# Nanobody variants against a gammaproteobacterial phosphoesterase

Target, a phosphoesterase from Gammaproteobacteria (possibly one domain): MKVGVISDTHGLLRPEAIAALQGCAQIIHAGDIGSQDIVEQLTAIAPLHIVRGNNDMDADWATPIADHLRFDIDGWQVLLVHDIADVPALVDDNVKLVVTGHSHKPLIDWRGDTLYLNPGSAGRRRFKLPVTLAILEMNSDAIEPSLVQLVD

Starting nanobody, numbered sequentially along the chain: EVQLVESGGGVVQPGGSLRLSCAASGFTFSTFISYWYRQAAGIERELIARIIFDGSTSYVDSVKGRFTISRDNSENTMYLQMNSLRAEDTGLYYCAKLYLDSRTGLMSIIWGQGTLVTVSS

Co-folded model of the target and the binder:
């Protein structure tokens, strides 16, 4: 199954991101969403797991959205939280995927058999950081992550 | 299973009024946003009204001042009050809801099957 992972949109959902997410079975947004319209647009593509980031806390529309989630995709336990600093030092052995955002720095980091993933920021470019999202190809045996650059 | 059922459609003369209802059944999840869409023959579905969890509403320009979206206290039923109806309002009217599943944190959208509104003299 194809799973889209996007973060730190900060009120901008790029046409390139919408195109890259087509055909996803589910989407994960790791916070700093910036706009209710982005929640609506992403959910129109696929079912959405979503958390708030630090810049969403004062938005009335974001009140029902959790700060942390733990859920299952295709038999894989996922921990979703905006800031990696809020991830427990000891993650439960059952968690196989940790998704974070906040830093705007893409990360694919295997720590044992657990994947630590930051999709980077899909919003406006900051400094020399790339503008990216991630695609996961998931099945019961494996998670295959890749980063997608949205703009040059 | 969550289901949405629209009702209240029918035939009405220009300048007339109708009230559409959308009843949700199945289970209690948090409704994030509720919508009314319409679809005229040969055209894509158009969002015409929405109401978000805090009660704020928005409308497409062509219905502002004529249509009102509302909901009951339980949020199980929402309504579209349509006044000053025009021939161009003829179409199939759908309700939709954006749900949050509290067990999984999954958001998804569900659609009703639609109710027909015909405005003709």
């Amino acid at each position: 199954m194809k799973v889209g992972v996007i973060s730190d949109t900060h009120g901008l959902l790029r046409p390139e991101a919408i195109a890259a997410l087509q055909g996803c079975a589910q989407i994960i947004h790791a916070g700093d969403i910036g706009s209710q319209d982005i929640v609506e647009q992403l959910t129109a593509i696929a079912p959405l797991h979503i958390v708030r980031g630090n810049n969403d806390m004062d938005a009335d529309w974001a009140t029902p959205i959790a700060d942390h989630l733990r859920f299952d995709i295709d038999g894989w336990q996922v921990l979703l939280v905006h800031d990696i600093a809020d991830v427990p030092a000891l993650v439960d052995d059952n968690v196989k995927l940790v998704v974070t955002g906040h830093s705007h720095k893409p990360l694919i980091d295997w720590r044992g058999d657990t994947l630590y993933l930051n999709p980077g920021s899909a919003g406006r470019r900051r400094f020399k950081l790339p503008v990216t999202l991630a695609i996961l190809e998931m099945n019961s045996d494996a998670i295959e992550p890749s980063l997608v650059q949205l703009v040059d | 299973e969550v289901q949405l059922v629209e009702s209240g459609g029918g035939v009405v003369q220009p300048g007339g009024s109708l009230r559409l209802s959308c009843a949700a059944s199945g289970f209690t999840f948090s409704t994030f946003i509720s919508y009314w869409y319409r679809q005229a023959a040969g055209i894509e579905r158009e969002l015409i009204a929405r109401i978000i969890f805090d009660g704020s509403t928005s409308y497409v320009d062509s219905v502002k001042g004529r249509f009102t979206i509302s909901r009951d206290n339980s949020e199980n039923t929402m309504y579209l009050q349509m006044n000053s109806l025009r021939a161009e309002d003829t179409g199939l009217y759908y309700c939709a809801k954006l749900y949050l599943d509290s067990r999984t944190g999954l958001m998804s959208i569900i659609w009703g099957q639609g109710t027909l509104v015909t405005v003709s003299s």

All structures and binding outcomes here are computed predictions, with none measured experimentally.

## Design 1

The binder's Phe53 rests against target Asp60, Trp61, Thr63 and Pro64, Leu100 grazes target Pro64, and Thr104 makes a backbone hydrogen bond to target His49. What do Phe53Ile, Leu100Arg and Thr104Asp do?

Result: The design scores below the parent. Ile53 keeps only Pro64, and Asp104 has no stable partner. These losses probably outweigh Arg100's new hydrogen bond to the Pro64 backbone.

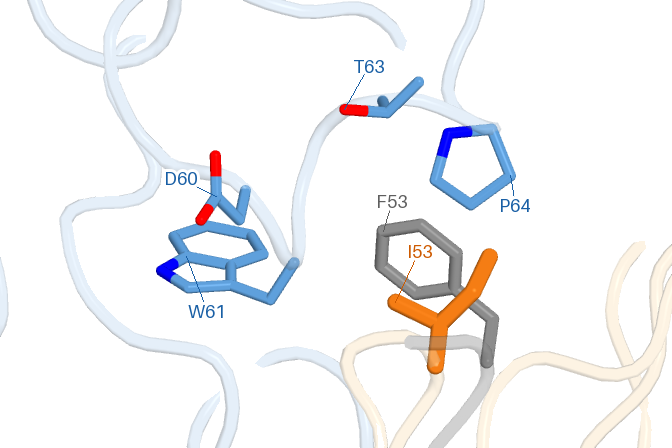
Phe53Ile, with the old side chain gray, the new one orange, and target Asp60, Trp61, Thr63 and Pro64 blue. These views use one predicted model apiece and draw its polar contacts as dashes; the discussion ignores those that don't recur across predictions.

## Design 2

Beside Phe53, the binder's Asp54 lies near the like-charged target Asp60, while Leu106 in CDR3 covers target Pro47, Leu48 and His49. How do Phe53Asn, Asp54Asn and Leu106Pro fare?

Result: The predicted effect is strongly negative, and the binder cannot be placed reliably. Losing two large hydrophobic side chains may cost more than relieving charge repulsion gains.

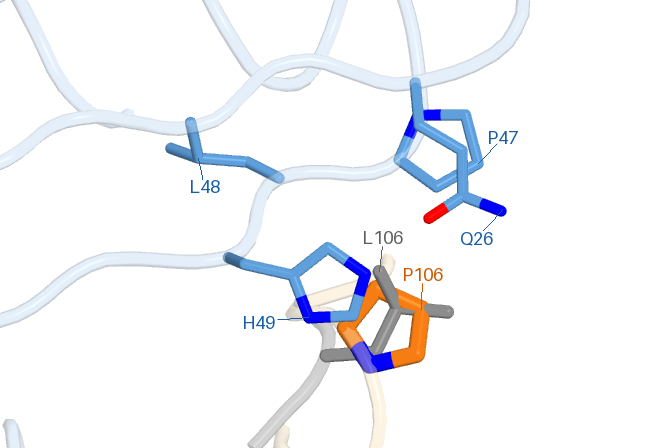
Leu106Pro beside target Pro47, Leu48 and His49.

## Design 3

The binder's Gly105 skims target Leu48, His49, Ile50 and Leu69, and Ser108 skims target Thr43 and Pro47. What follows from Gly105Trp and Ser108His?

Result: The pair is computed to be unfavorable. The pose is uncertain, so crowding by the larger side chains is only a guess.

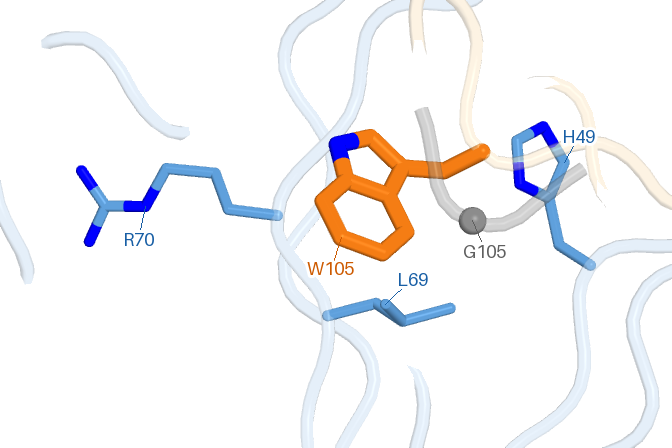
Gly105Trp beside target His49, Leu69 and Arg70.

## Design 4

The binder's Tyr35 touches and hydrogen-bonds to target Glu40, and Leu106 lies along target Pro47 to His49. What happens with Tyr35Phe and Leu106His?

Result: The modelled interface deteriorates. Phe35 still touches Glu40 but lacks the bonding hydroxyl, and His106 loses target Leu48. Either loss could be responsible, even though binder Leu98 gains target Val39.

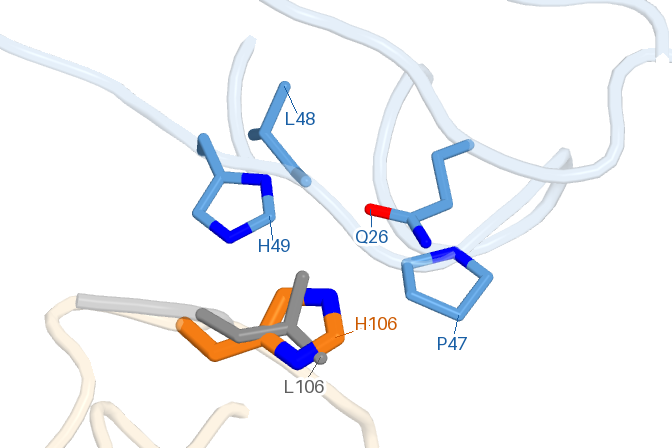
Leu106His beside target Pro47, Leu48 and His49.

## Design 5

In CDR2, Arg50 forms salt bridges with target Asp37 and Glu40, and Asp54 sits near target Asp60. How does a design with Arg50Tyr and Asp54Glu compare?

Result: It scores far below the parent, with no dependable pose. Tyrosine cannot form salt bridges and glutamate keeps the negative charge, so the match to this acidic surface is probably poorer.

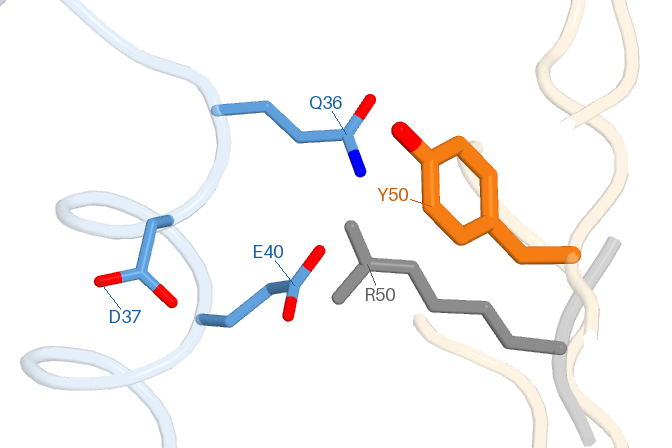
Arg50Tyr beside target Gln36, Asp37 and Glu40.

## Design 6

In CDR3, Leu98 contacts target Thr43 and Leu100 grazes target Pro64. Binder Met107 nestles among target Val39, Ile50 and Ile65, pairing backbones with Leu48. What do Leu98Trp, Leu100Met and Met107Trp do?

Result: They are computed to be highly unfavorable. No trustworthy pose emerges, perhaps because two tryptophans need more room than the site offers.

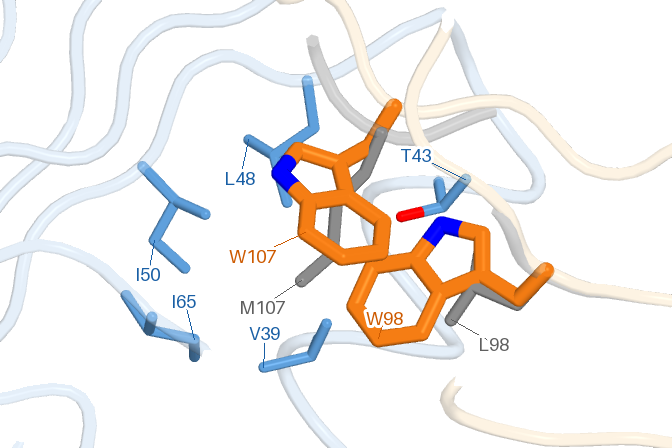
Met107Trp and Leu98Trp laid onto the parent's pose, near target Val39, Thr43, Ile50 and Ile65.

## Design 7

The binder's Phe53 covers the patch around target Trp61, Leu98 meets target Thr43, and Ser108 brushes target Thr43 and Pro47. What is the effect of Phe53Leu, Leu98Ile and Ser108Thr?

Result: The modelled interface improves, and this design becomes the parent. Leu53 retains only target Pro64, but Ile98 adds target Glu40 and Thr108 settles against Pro47. The added packing may compensate for the missing ring.

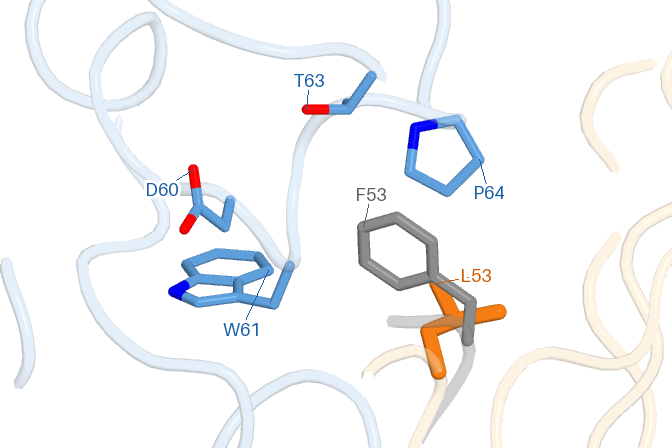
Phe53Leu beside target Asp60, Trp61, Thr63 and Pro64.

## Design 8

Phe32 in CDR1 sits among target Val39, Trp61, Pro64 and Ile65, while binder Leu106 covers target Pro47 to His49. How do Phe32Leu and Leu106Asn fare?

Result: The design scores far below the parent, and its placement is unresolved. Both substitutions reduce nonpolar surface, plausibly weakening two patches at once.

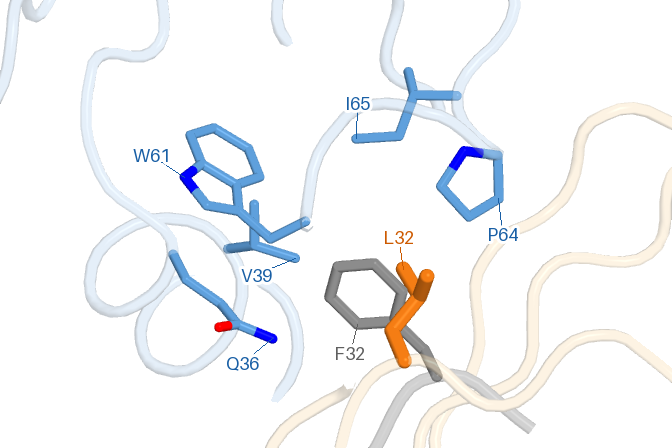
Phe32Leu among target Val39, Trp61, Pro64 and Ile65.

## Design 9

The binder's Arg50 pairs with target Asp37 and Glu40, Ile98 contacts target Glu40 and Thr43, and Ile109 grazes that threonine. What follows from Arg50Lys, Ile98Leu and Ile109Leu?

Result: The predicted effect is positive, and all three carry forward. Lys50 bridges only to Glu40, Leu98 keeps only Thr43, and Leu109 skims target Thr43 and Ala44. Binder Phe32 and Thr108 also lose packing, so the contacts do not explain the gain.

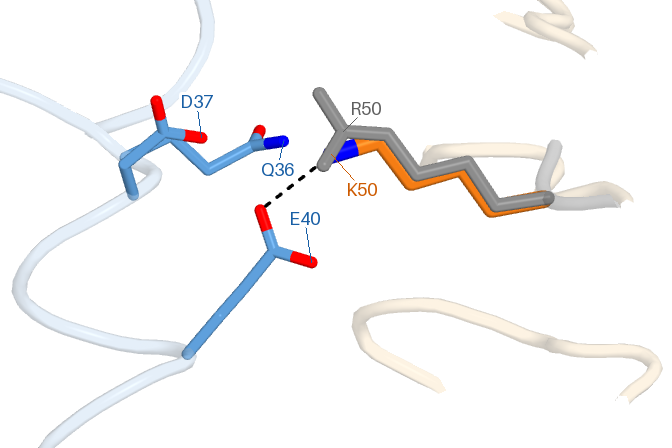
Arg50Lys beside target Gln36, Asp37 and Glu40.

## Design 10

The binder's Ile52 brushes target Gln36, Leu53 meets target Pro64, and Leu106 spans target Pro47 to His49. What happens with Ile52Leu, Leu53Phe and Leu106Thr?

Result: The modelled interface deteriorates sharply. Leu52 still brushes Gln36, and Phe53 shifts to target Asp60 and Trp61. Thr106 hydrogen-bonds to His49 but gives up target Pro47 and Leu48, while binder Thr104 loses its His49 bond. A looser CDR3 fit is a possible cause.

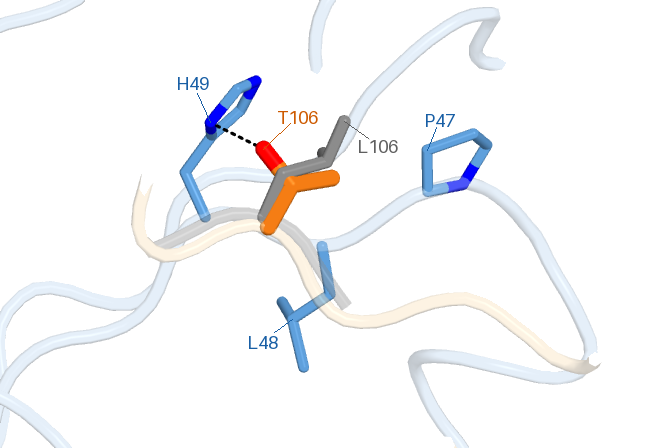
Leu106Thr beside target Pro47, Leu48 and His49.

## Design 11

The binder's Ile33 lies against target Gln36 and Glu40, Ile52 grazes that glutamine, and Gly105 shares a backbone hydrogen bond with target Ile50. What do Ile33Ala, Ile52Thr and Gly105Pro do?

Result: The combination is computed to be very unfavorable. Ala33 hardly reaches the target helix, and Thr52 makes no lasting contact. Pro105 meets target Leu69 and Phe71, but the Ile50 bond disappears, as does binder Thr104's bond to target His49. Alanine's small size and proline's rigid backbone, which lacks an amide hydrogen, may both contribute.

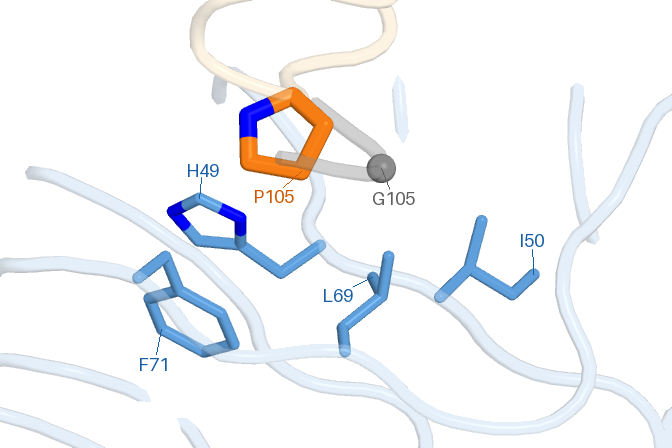
Gly105Pro beside target His49, Ile50, Leu69 and Phe71.

## Design 12

The binder's Ile33 contacts target Gln36 and Glu40, and Leu53 contacts target Pro64. How do Ile33Met and Leu53Phe fare?

Result: The design scores above the parent and replaces it. Met33 keeps both partners, while Phe53 spans target Gln36, Asp60 and Trp61. Binder Thr31, Phe32 and Leu98 gain packing, though Met107 loses target Ile50 and Ile65. Flexible methionine and a broad ring may together seat CDR1 and CDR2 more closely.

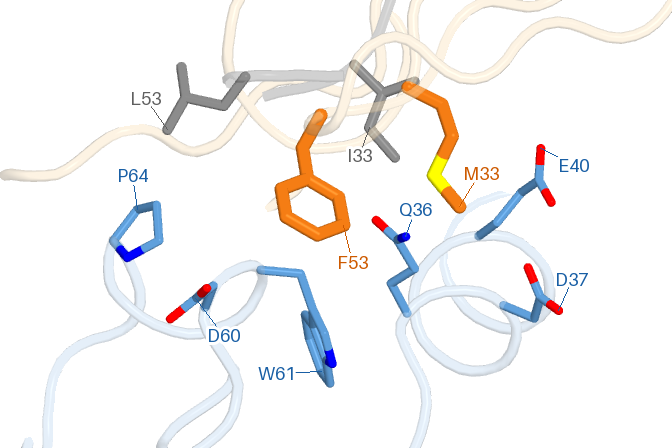
Ile33Met and Leu53Phe near target Gln36, Glu40, Asp60 and Trp61.

## Design 13

The binder's Met33 and Leu98 share a target helix, the first touching Gln36 and Glu40, the second Val39, Glu40 and Thr43. What is the effect of Met33Arg and Leu98Arg?

Result: The predicted effect is severely negative, leaving no reliable pose. Despite the nearby acid, these positions probably call for nonpolar packing and cannot accommodate two bulky charges.

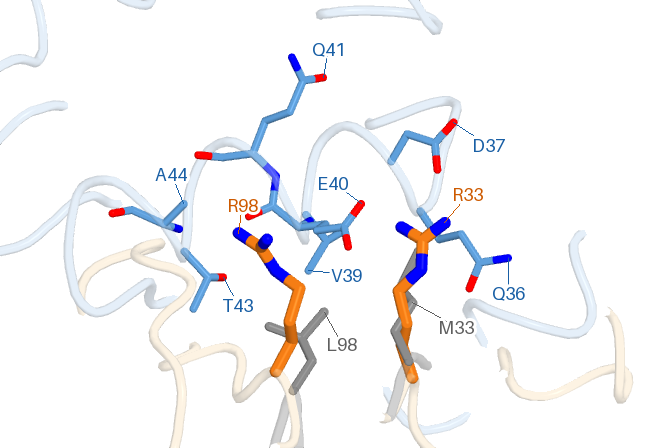
Met33Arg and Leu98Arg laid onto the parent's pose, near target Gln36, Val39, Glu40 and Thr43.

## Design 14

The binder's Phe32 and Leu100 both contact target Pro64 and Ile65, and Phe32 also reaches target Trp61. What follows from Phe32Leu and Leu100Ile?

Result: The modelled interface deteriorates greatly. Both new residues keep only Pro64, and binder Thr31 and Leu98 lose packing too. This hydrophobic patch appears to demand a particular shape.

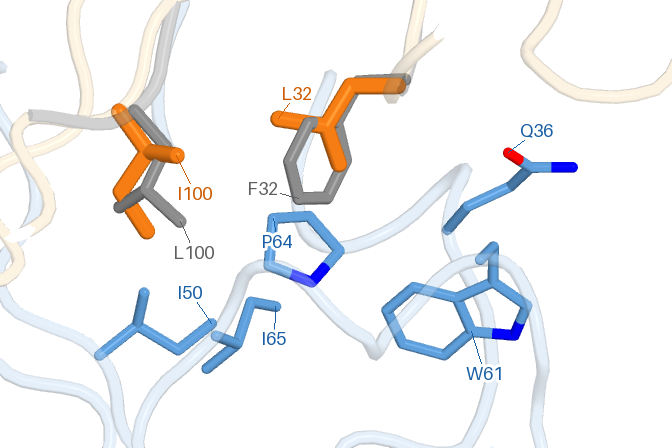
Phe32Leu and Leu100Ile near target Trp61, Pro64 and Ile65.

## Design 15

The binder's Ile52 skims target Gln36, Leu98 covers target Val39, Glu40 and Thr43, and Leu100 meets target Pro64 and Ile65. What happens with Ile52Val, Leu98Val and Leu100Met?

Result: The design scores far below the parent. Val52 has no consistent contact, Val98 keeps only Thr43, Met100 keeps only Pro64, and binder Phe32 loses target Trp61. These losses seem to outweigh contacts regained by binder Lys50 and Met107.

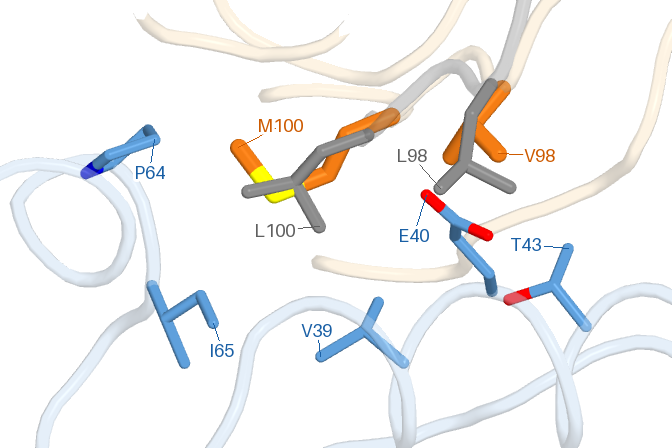
Leu98Val and Leu100Met near target Val39, Glu40, Thr43, Pro64 and Ile65.

## What the target wants

Design 12 is the best overall and is predicted to be far better than the start, from which it differs by Ile33Met, Arg50Lys, Ser108Thr and Ile109Leu.

Final sequence: EVQLVESGGGVVQPGGSLRLSCAASGFTFSTFMSYWYRQAAGIERELIAKIIFDGSTSYVDSVKGRFTISRDNSENTMYLQMNSLRAEDTGLYYCAKLYLDSRTGLMTLIWGQGTLVTVSS

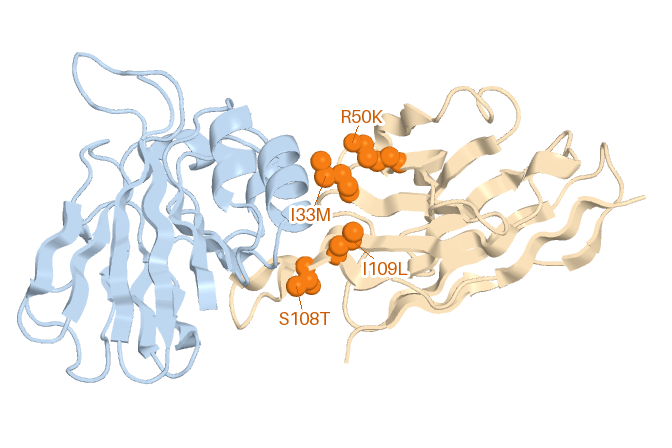
The final complex, with the target pale blue, the binder pale orange, and side chains that differ from the start as orange spheres.

Substitutions always came in groups, so preferences at single positions are inferred. Around target Glu40, the predictions favor a binder with a positive charge at 50, a hydrogen-bonding Tyr35, and nonpolar side chains of sufficient reach, such as Met33 and Leu98. Against target Trp61, Pro64 and Ile65, they favor aromatic Phe32 and aliphatic Leu100, with phenylalanine or leucine at 53 depending on its neighbors. Along target Pro47 to Ile50, they favor hydrophobic Leu106, compact Thr108, and backbone hydrogen bonds from Gly105 and Met107.

The predictions argue against shrinking binder positions 32, 33 or 98, removing the charge at 50, placing polar residues at 106, or putting proline at 105 or 106. They also disfavor tryptophans at the CDR3 positions tried and paired arginines at 33 and 98.